An antibody at this site has to satisfy two kinds of chemistry. The surface is largely loops, where glutamines and charged side chains that need polar partners lie close to methionine and aromatic rings that favor nonpolar company. The target was a zinc finger CHC2-type domain-containing protein from Paraburkholderia, possibly just one domain of it.

Target sequence: MPSDIIAVVSQFVSLQQGLRAYWGRCPFHDERGMTHFSVNPATQRFYCFGCGRGGGVDDFLRYIEERGKQR

Starting antibody Fv: VH: EVKLLESGGGLVQPGGSQKLSCAASGFTFSNYYMSWVRQAPGKGLEWIGEIDLKGTTTNYTPSLKDKFIISRDNAKNTLYLQMSKVRSEDTALYYCARNNPESSDYWGQGTTLTVSS VL: DIVMTQAAFSNPVTLGTSASISCRSSKSLVLLKGITLLYWYLQKPGQSPQLLIYQASYRFSGVPDRFSSSGSGTDFTLRISRVEAEDVGVYYCAQGLEYPITFGGGTKLEIK

The two are predicted to dock like this:
């Protein structure tokens, strides 16, 4: 069965609980200041308001894999 | 119900040190960034700083960075503010607050630090 | 640092009428998809601050619907319809876009 997006993302990103979503530091771009990476458990989607990357669990894992190849 | 209770205030001499505590209950403490905010008598709110979930990263108002150290003990549901080299301008009511990227949604009642002249 | 500017006092209002409190930021608080990182707090006399509005437009849990917020990326207004005696206090705006987090100087709401 597909994993919950919170469970998957939290393996890579320390997620803090918010009022409408979970929040953390975007793993796809380097940002020293506050980050605005969100994960919505109701929609099962993530979005970074800083860099614009978003999608579901599969998109997240694809971006993580791409970041790993470049590093 | 979310509760935050600050303690450890009192009278301190200039140049001295003090450690404030904030006891948290009613929520999963380790899921939230936490912050300290202070308010000098008759003045507005001044953000001191913020600490991440594990206490690995802290961010401070630049003028306070070398004087104040924020830490947390997730096993004890407690936030700390270590202050050193205090001056009269550090006299204030000190609040802890529960953060998320959306706001500081719950605040404690504050504890007063008074630095004698 | 982002500077948040508020007048120290609002015009006094009559109970049951509307009040407006303004806030200006030195930098746009808008991110992608229009998310706006502006916050409103009320500090009632002798109390700690309480959250009213987050992300410029959302009321925090338990806040009456007579509180609302509007504005652009740098100019914001908190509106209070049907002002009640319990609304007396100092209203702070704050930004959450960049460290350090900064508050406006506060606006005291007065009843005639």
């Amino acid at each position: 069965m597909p994993s919950d997006i919170i469970a998957v993302v939290s393996q890579f990103v320390s997620l803090q609980q918010g009022l409408r979503a979970y929040w953390g530091r975007c793993p796809f771009h380097d940002e020293r200041g506050m980050t605005h990476f969100s994960v919505n458990p109701a929609t099962q989607r993530f979005y970074c308001f800083g860099c614009g990357r978003g999608g579901g669990v599969d998109d997240f894992l694809r971006y993580i894999e791409e970041r790993g190849k470049q590093r | 119900e979310v509760k935050l209770l600050e303690s450890g205030g009192g009278l301190v001499q200039p140049g001295g040190s003090q450690k404030l505590s904030c006891a948290a209950s009613g929520f999963t403490f380790s899921n939230y960034y936490m912050s300290w905010v202070r308010q000098a008598p008759g003045k507005g709110l001044e953000w001191i700083g913020e600490i991440d979930l594990k206490g690995t990263t802290t961010n401070y108002t630049p003028s306070l960075k070398d004087k104040f150290i924020i830490s947390r003990d997730n096993a004890k549901n407690t936030l700390y503010l270590q202050m050193s080299k205090v001056r009269s301008e550090d006299t204030a009511l000190y609040y802890c607050a529960r953060n998320n990227p959306e706001s500081s949604d719950y605040w404690g009642q504050g504890t007063t630090l008074t630095v004698s002249s | 640092d982002i500077v948040m500017t508020q007048a120290a006092f609002s015009n006094p209002v009559t109970l049951g009428t509307s009040a407006s409190i303004s806030c200006r930021s030195s930098k746009s608080l808008v991110l992608l998809k229009g998310i706006t990182l502006l916050y409103w707090y009320l500090q009632k006399p002798g109390q700690s601050p309480q959250l009213l509005i987050y992300q410029a437009s959302y009321r925090f849990s338990g806040v009456p619907d007579r509180f609302s917020s509007s504005g652009s990326g740098t100019d914001f207004t908190l509106r209070i319809s049907r002002v009640e005696a319990e609304d007396v206090g100092v209203y702070y705006c704050a930004q959450g876009l960049e460290y350090p987090i900064t508050f406006g100087g506060g606006t005291k709401l007065e009843i005639k």

HC and LC mark residues of the antibody's heavy and light chains, numbered sequentially along each chain and not by an antibody scheme. All structures and outcomes here came from computation, with nothing measured at the bench.

## LC E98→K

The mutation LC E98→K, in CDR-L3, gave stronger predicted binding than the starting design. The glutamate had only grazed target M34, whereas the lysine also came within reach of target E31 and R32. Reversing the charge near E31 plausibly helped, though the contact was light. Elsewhere, HC E50 gained a salt bridge with target R25, HC P101 a backbone hydrogen bond to target Q16, and HC E102 contact with target M34. This variant became the running best.

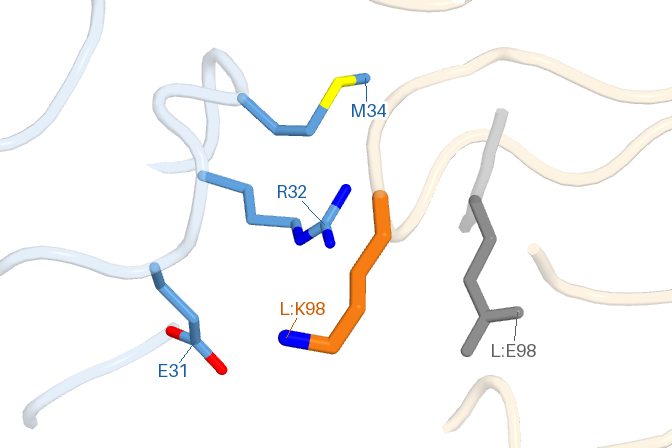
LC E98→K, with the old side chain in gray, the new one in orange, and target E31, R32 and M34 in blue. Each close-up shows one of several predicted models, with close polar atoms joined by dashes; the discussion ignores those that don't recur across predictions.

## HC Y32→S

With HC Y32→S in CDR-H1, predicted affinity was lower. The tyrosine had rested against target Q17, a contact that serine is probably too small to supply. The variant could not be placed reliably on the target, so that explanation remained an inference.

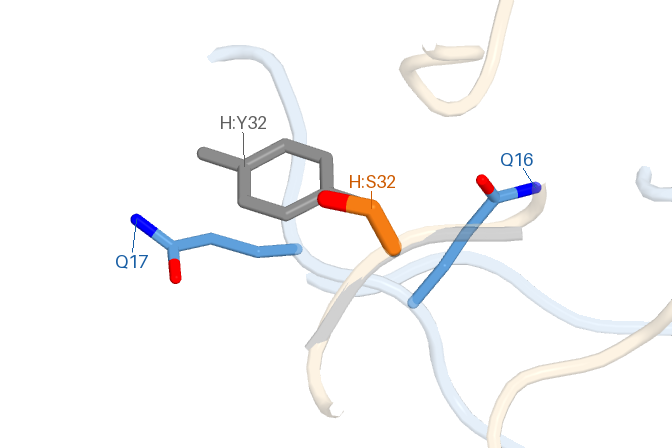
HC Y32→S laid onto the earlier design's pose, beside target Q16 and Q17.

## HC N99→I

HC N99→I, in CDR-H3, outperformed the running best in silico and was carried forward with LC K98. Both side chains only brushed target Q16, so direct contact did not explain the gain. New hydrogen bonds joined the HC Y33 backbone to target Q16, HC N100 to the target Q17 backbone, and HC E102 to the target L19 backbone. Meanwhile HC P101 let go of target Q16, and HC E102 of target M34. The isoleucine may have acted by resettling the surrounding loops.

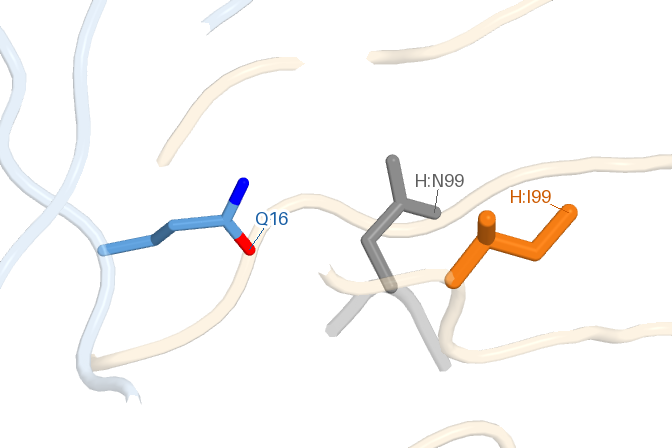
HC N99→I beside target Q16.

## LC L32→F

LC L32→F, in CDR-L1, left predicted binding about the same and was not kept. The leucine had lain against target F49 and C51, with a main-chain hydrogen bond to F49. Phenylalanine preserved all this and spread onto target Y47, G50 and G52, while HC P101 picked up target T35. The broader footprint brought no evident benefit.

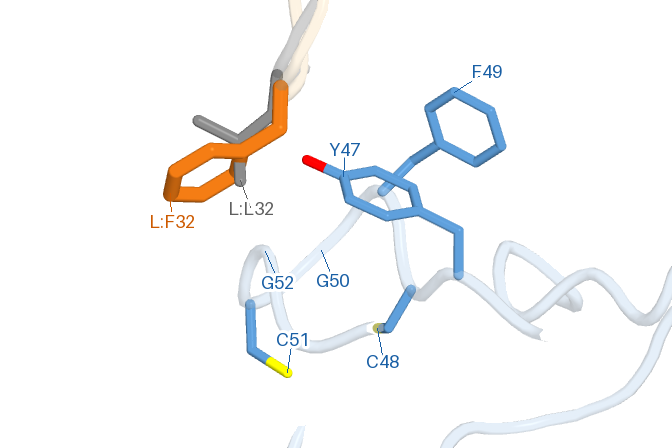
LC L32→F with the target stretch from Y47 to G52.

## HC Y32→N

The HC Y32→N variant was predicted to bind far more weakly. It gave up the ring that had leaned on target Q17, and no trustworthy model of its complex emerged. An amide could in principle pair with glutamine, but it apparently did not substitute for the aromatic surface.

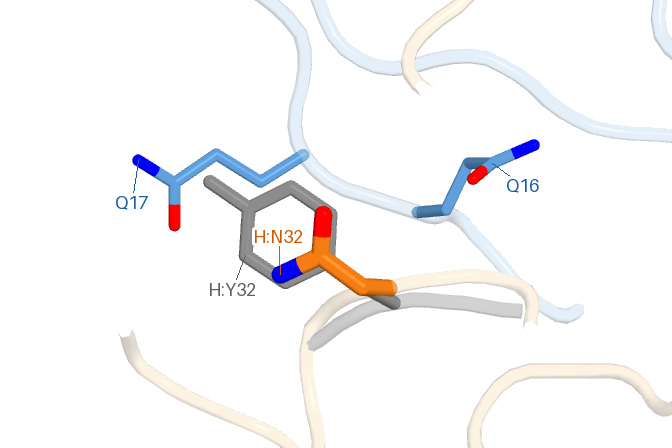
HC Y32→N superposed on the earlier design's pose, with target Q16 and Q17.

## HC E50→L

The predicted effect of HC E50→L, in CDR-H2, was strongly negative. The glutamate had formed a salt bridge with target R25, which leucine cannot do. Loss of that charge pairing was the likely cause, although the variant's binding geometry was too uncertain to inspect.

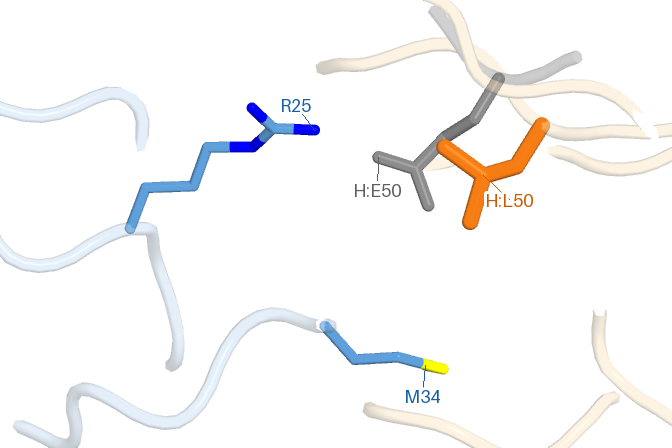
HC E50→L with target R25 and M34.

## LC Y99→L

LC Y99→L, in CDR-L3, underperformed by a wide margin in silico. The tyrosine had hydrogen-bonded to target R25 and lain across target R32 and G33. Leucine kept the main-chain hydrogen bond with R32 and the G33 contact, but lost the bond to R25 and the packing against R32. A new hydrogen bond from HC D52 to target S14 evidently did not compensate.

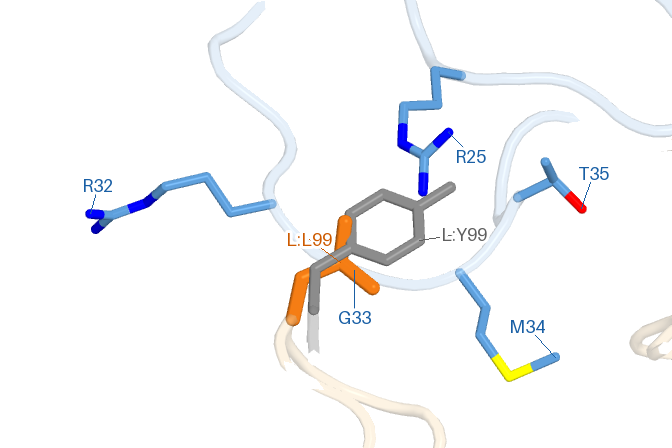
LC Y99→L among target R25, R32, G33, M34 and T35.

## HC Y33→L

Predicted affinity was much lower after HC Y33→L in CDR-H1. This tyrosine had touched target S14, Q16 and T35, hydrogen-bonding to the S14 backbone and, through its own backbone, to Q16. Leucine retained only the packing against Q16, presumably because it lacks the reach and the hydroxyl. Hydrogen bonds from HC N31 to target Q17 and from LC Y99 to target R32 were also lost.

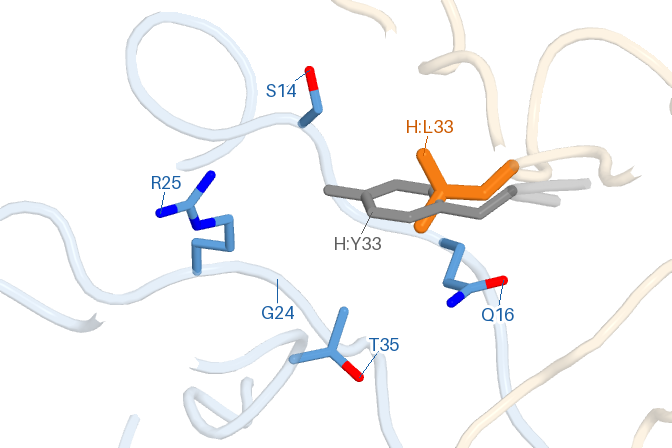
HC Y33→L with target S14, Q16, G24, R25 and T35.

## HC Y32→V

HC Y32→V made predicted binding far weaker. Valine no longer lay against target Q17 and made only glancing contact with target Q16. Since serine and asparagine had also lost ground, the position seemed to need the size or flat face of tyrosine, which neither polar nor nonpolar smaller residues supplied.

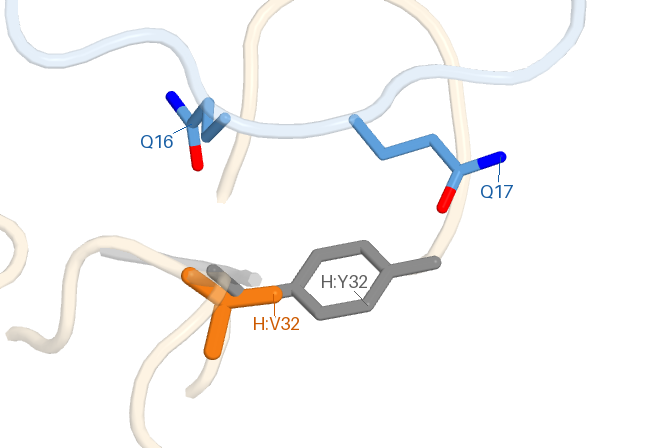
HC Y32→V near target Q16 and Q17.

## LC Y99→N

Making LC Y99→N had a negative predicted effect. Asparagine held on to target G33 but lost the hydrogen bond to target R25 and both the packing and the main-chain bond with target R32. HC D52 gained a hydrogen bond to target S14, while HC N31 lost one to target Q17 and HC Y33 one to target Q16. Polarity without the ring's length appeared insufficient.

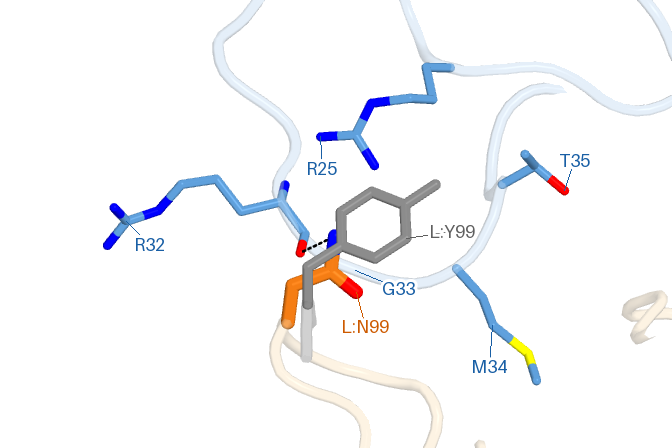
LC Y99→N with target R25 and the loop from R32 to T35.

## LC L32→I

The isomeric swap LC L32→I lowered predicted affinity. Isoleucine made the same contacts with target F49 and C51 as leucine, including the main-chain hydrogen bond, but neighboring LC K33 came off F49. Branching closer to the backbone may have nudged the loop, as the residue's own contacts offered no explanation.

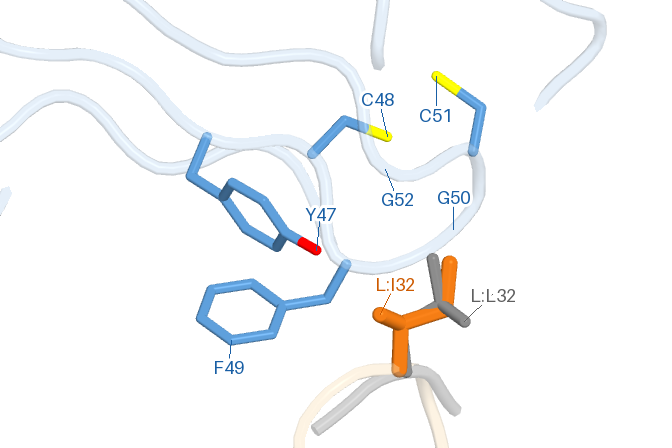
LC L32→I alongside target residues Y47 through G52.

## HC N100→D

With HC N100→D in CDR-H3, the antibody was predicted to bind much more weakly. The asparagine had hydrogen-bonded to target Q16 and the Q17 backbone, whereas aspartate merely skimmed target R20. The antibody shifted on the target, and HC N31 and Y32 lost their hold on Q17. Aspartate has nearly the same shape, so its negative charge or inability to donate a side-chain hydrogen bond was probably responsible.

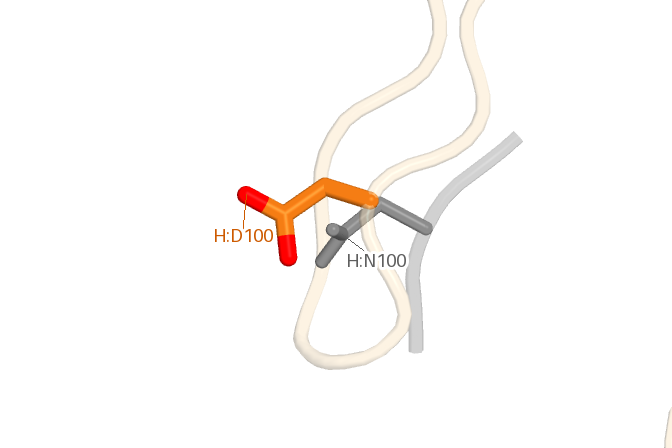
HC N100→D with the old binder laid onto the new pose and no target residue near enough to draw.

## LC G96→F

LC G96→F, in CDR-L3, was roughly neutral in silico, and the running best stood. The backbone hydrogen bond to target H36 survived, and the ring added contact with target M34. However, HC Y33 lost its backbone hydrogen bond to target Q16, which may have offset the new packing.

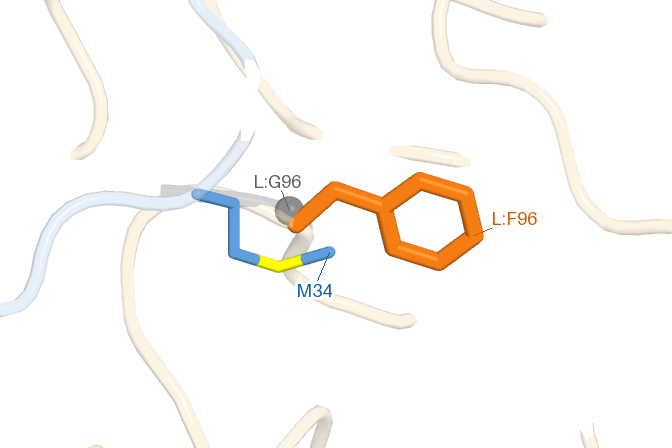
LC G96→F beside target M34.

## HC E50→F

Predicted binding was far weaker for HC E50→F. The salt bridge with target R25 gave way to a marginal contact with target G33. HC D52 gained a hydrogen bond to target S14, but the backbone bonds from HC Y33 to target Q16 and LC Y99 to target R32 disappeared. Together with the leucine result, this suggested that hydrophobic bulk could not replace the charge facing R25.

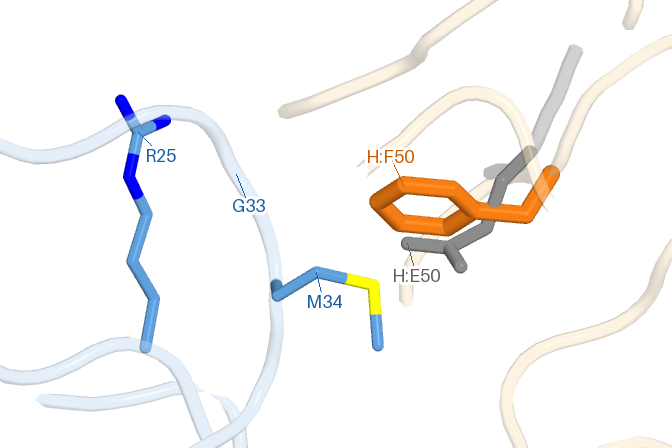
HC E50→F with target R25, G33 and M34.

## HC P101→K

HC P101→K, in CDR-H3, heavily underperformed the running best in silico. Proline had sat against target W23, while lysine lay against target F49 in a different binding arrangement altogether. Trading a rigid ring for a flexible, charged chain may have cost the loop the shape that supported the earlier fit.

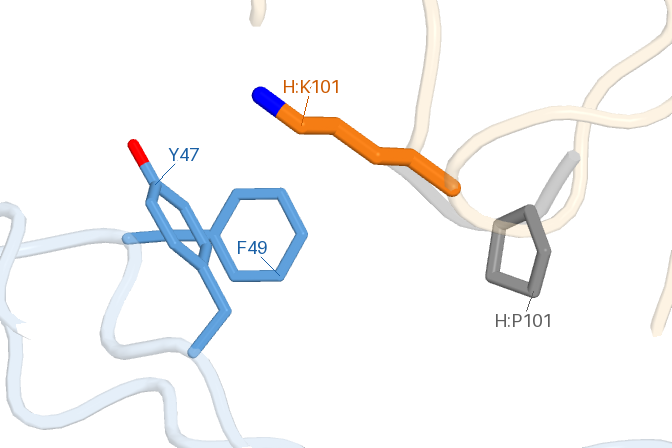
HC P101→K with the old binder laid onto the new pose, near target Y47 and F49.

## LC G96→L

The LC G96→L variant was predicted to bind more tightly and became the running best, retaining LC K98 and HC I99. Leucine kept the backbone hydrogen bond to target H36 and added nonpolar contact with target M34. HC P101 settled against H36 and LC K98 against target R32, although HC E102 lost hydrogen bonds to the target backbone at R20 and A21. Phenylalanine had also reached M34 without a gain, so the smaller leucine perhaps fitted with less disturbance to its surroundings.

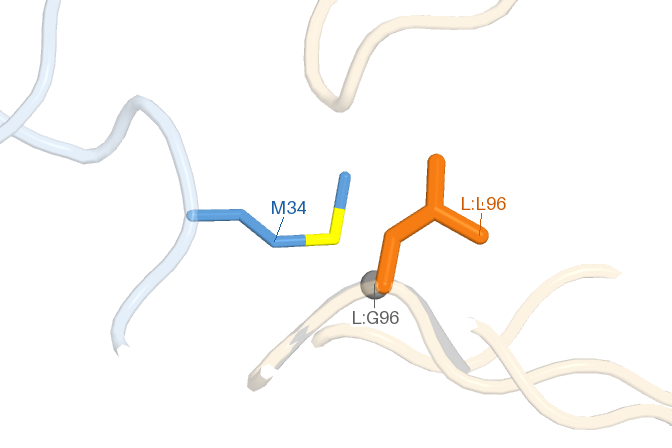
LC G96→L beside target M34.

## LC Y99→W

LC Y99→W gave lower predicted affinity. Like tyrosine in the running best, tryptophan covered target R25, G33 and M34. It added packing against target R32 and kept a backbone hydrogen bond to it, but lost the bond between their main chains. HC P101 moved from target H36 to W23, and HC E102 engaged target R20. LC L37 also came off H36, and HC Y33 lost its backbone bond to target Q16, suggesting that the larger ring displaced neighboring contacts.

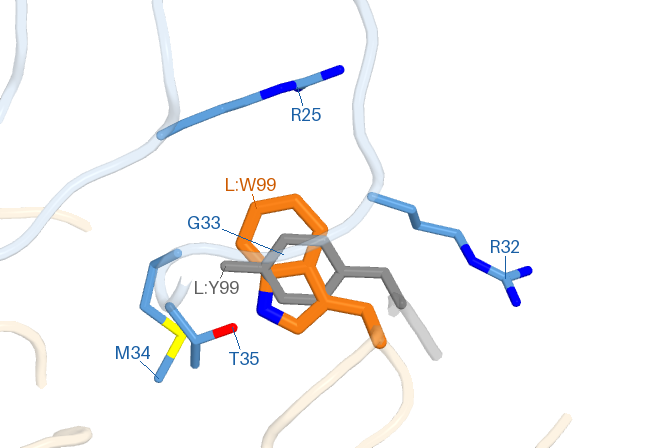
LC Y99→W among target R25, R32, G33, M34 and T35.

## What the target wants

The best design overall combined HC N99→I, LC G96→L and LC E98→K. Its predicted binding was far stronger than that of the start, and its interface was modelled with confidence.

Final sequence: VH: EVKLLESGGGLVQPGGSQKLSCAASGFTFSNYYMSWVRQAPGKGLEWIGEIDLKGTTTNYTPSLKDKFIISRDNAKNTLYLQMSKVRSEDTALYYCARINPESSDYWGQGTTLTVSS VL: DIVMTQAAFSNPVTLGTSASISCRSSKSLVLLKGITLLYWYLQKPGQSPQLLIYQASYRFSGVPDRFSSSGSGTDFTLRISRVEAEDVGVYYCAQLLKYPITFGGGTKLEIK

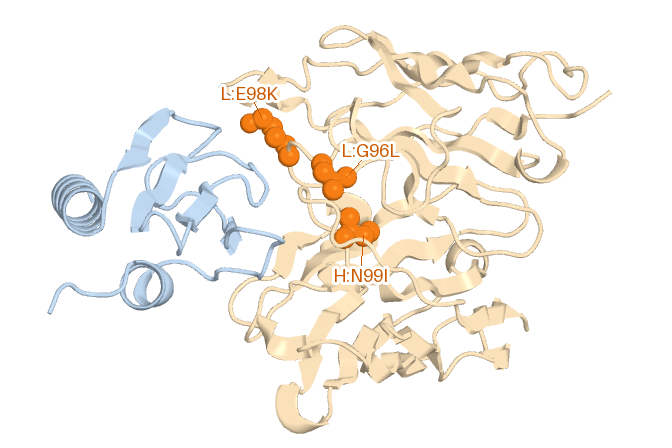
The whole final complex, with the target in pale blue, the binder in pale orange and side chains that differ from the start as orange spheres.

Along target S14 to Q17, the predictions favored tyrosines at HC 32 and 33, supported by HC N31 and L53, and a neutral amide at HC 100. In CDR-H3 they also preferred isoleucine to asparagine at HC 99, apparently indirectly, and proline to lysine at HC 101. Glutamate at HC 50 beat both hydrophobic replacements, although its salt bridge with target R25 was not among the final model's contacts.

The target loop from E31 to H36 was held mainly by CDR-L3. There the predictions favored leucine at LC 96 against target M34, tyrosine at LC 99, and lysine at LC 98, which in the final model formed a salt bridge with target E31. Nearby, LC D1 paired with target R32. Target F49 was surrounded by LC L31, L32, K33 and I35, with leucine sufficient at LC 32.

The predictions argued against shrinking any of the tested tyrosines, enlarging LC Y99, putting isoleucine at LC 32, making HC 50 hydrophobic, or introducing aspartate at HC 100 or lysine at HC 101. They favored keeping the aromatic and hydrogen-bonding contacts while adding a positive charge near target E31 and a moderately sized aliphatic side chain against target M34.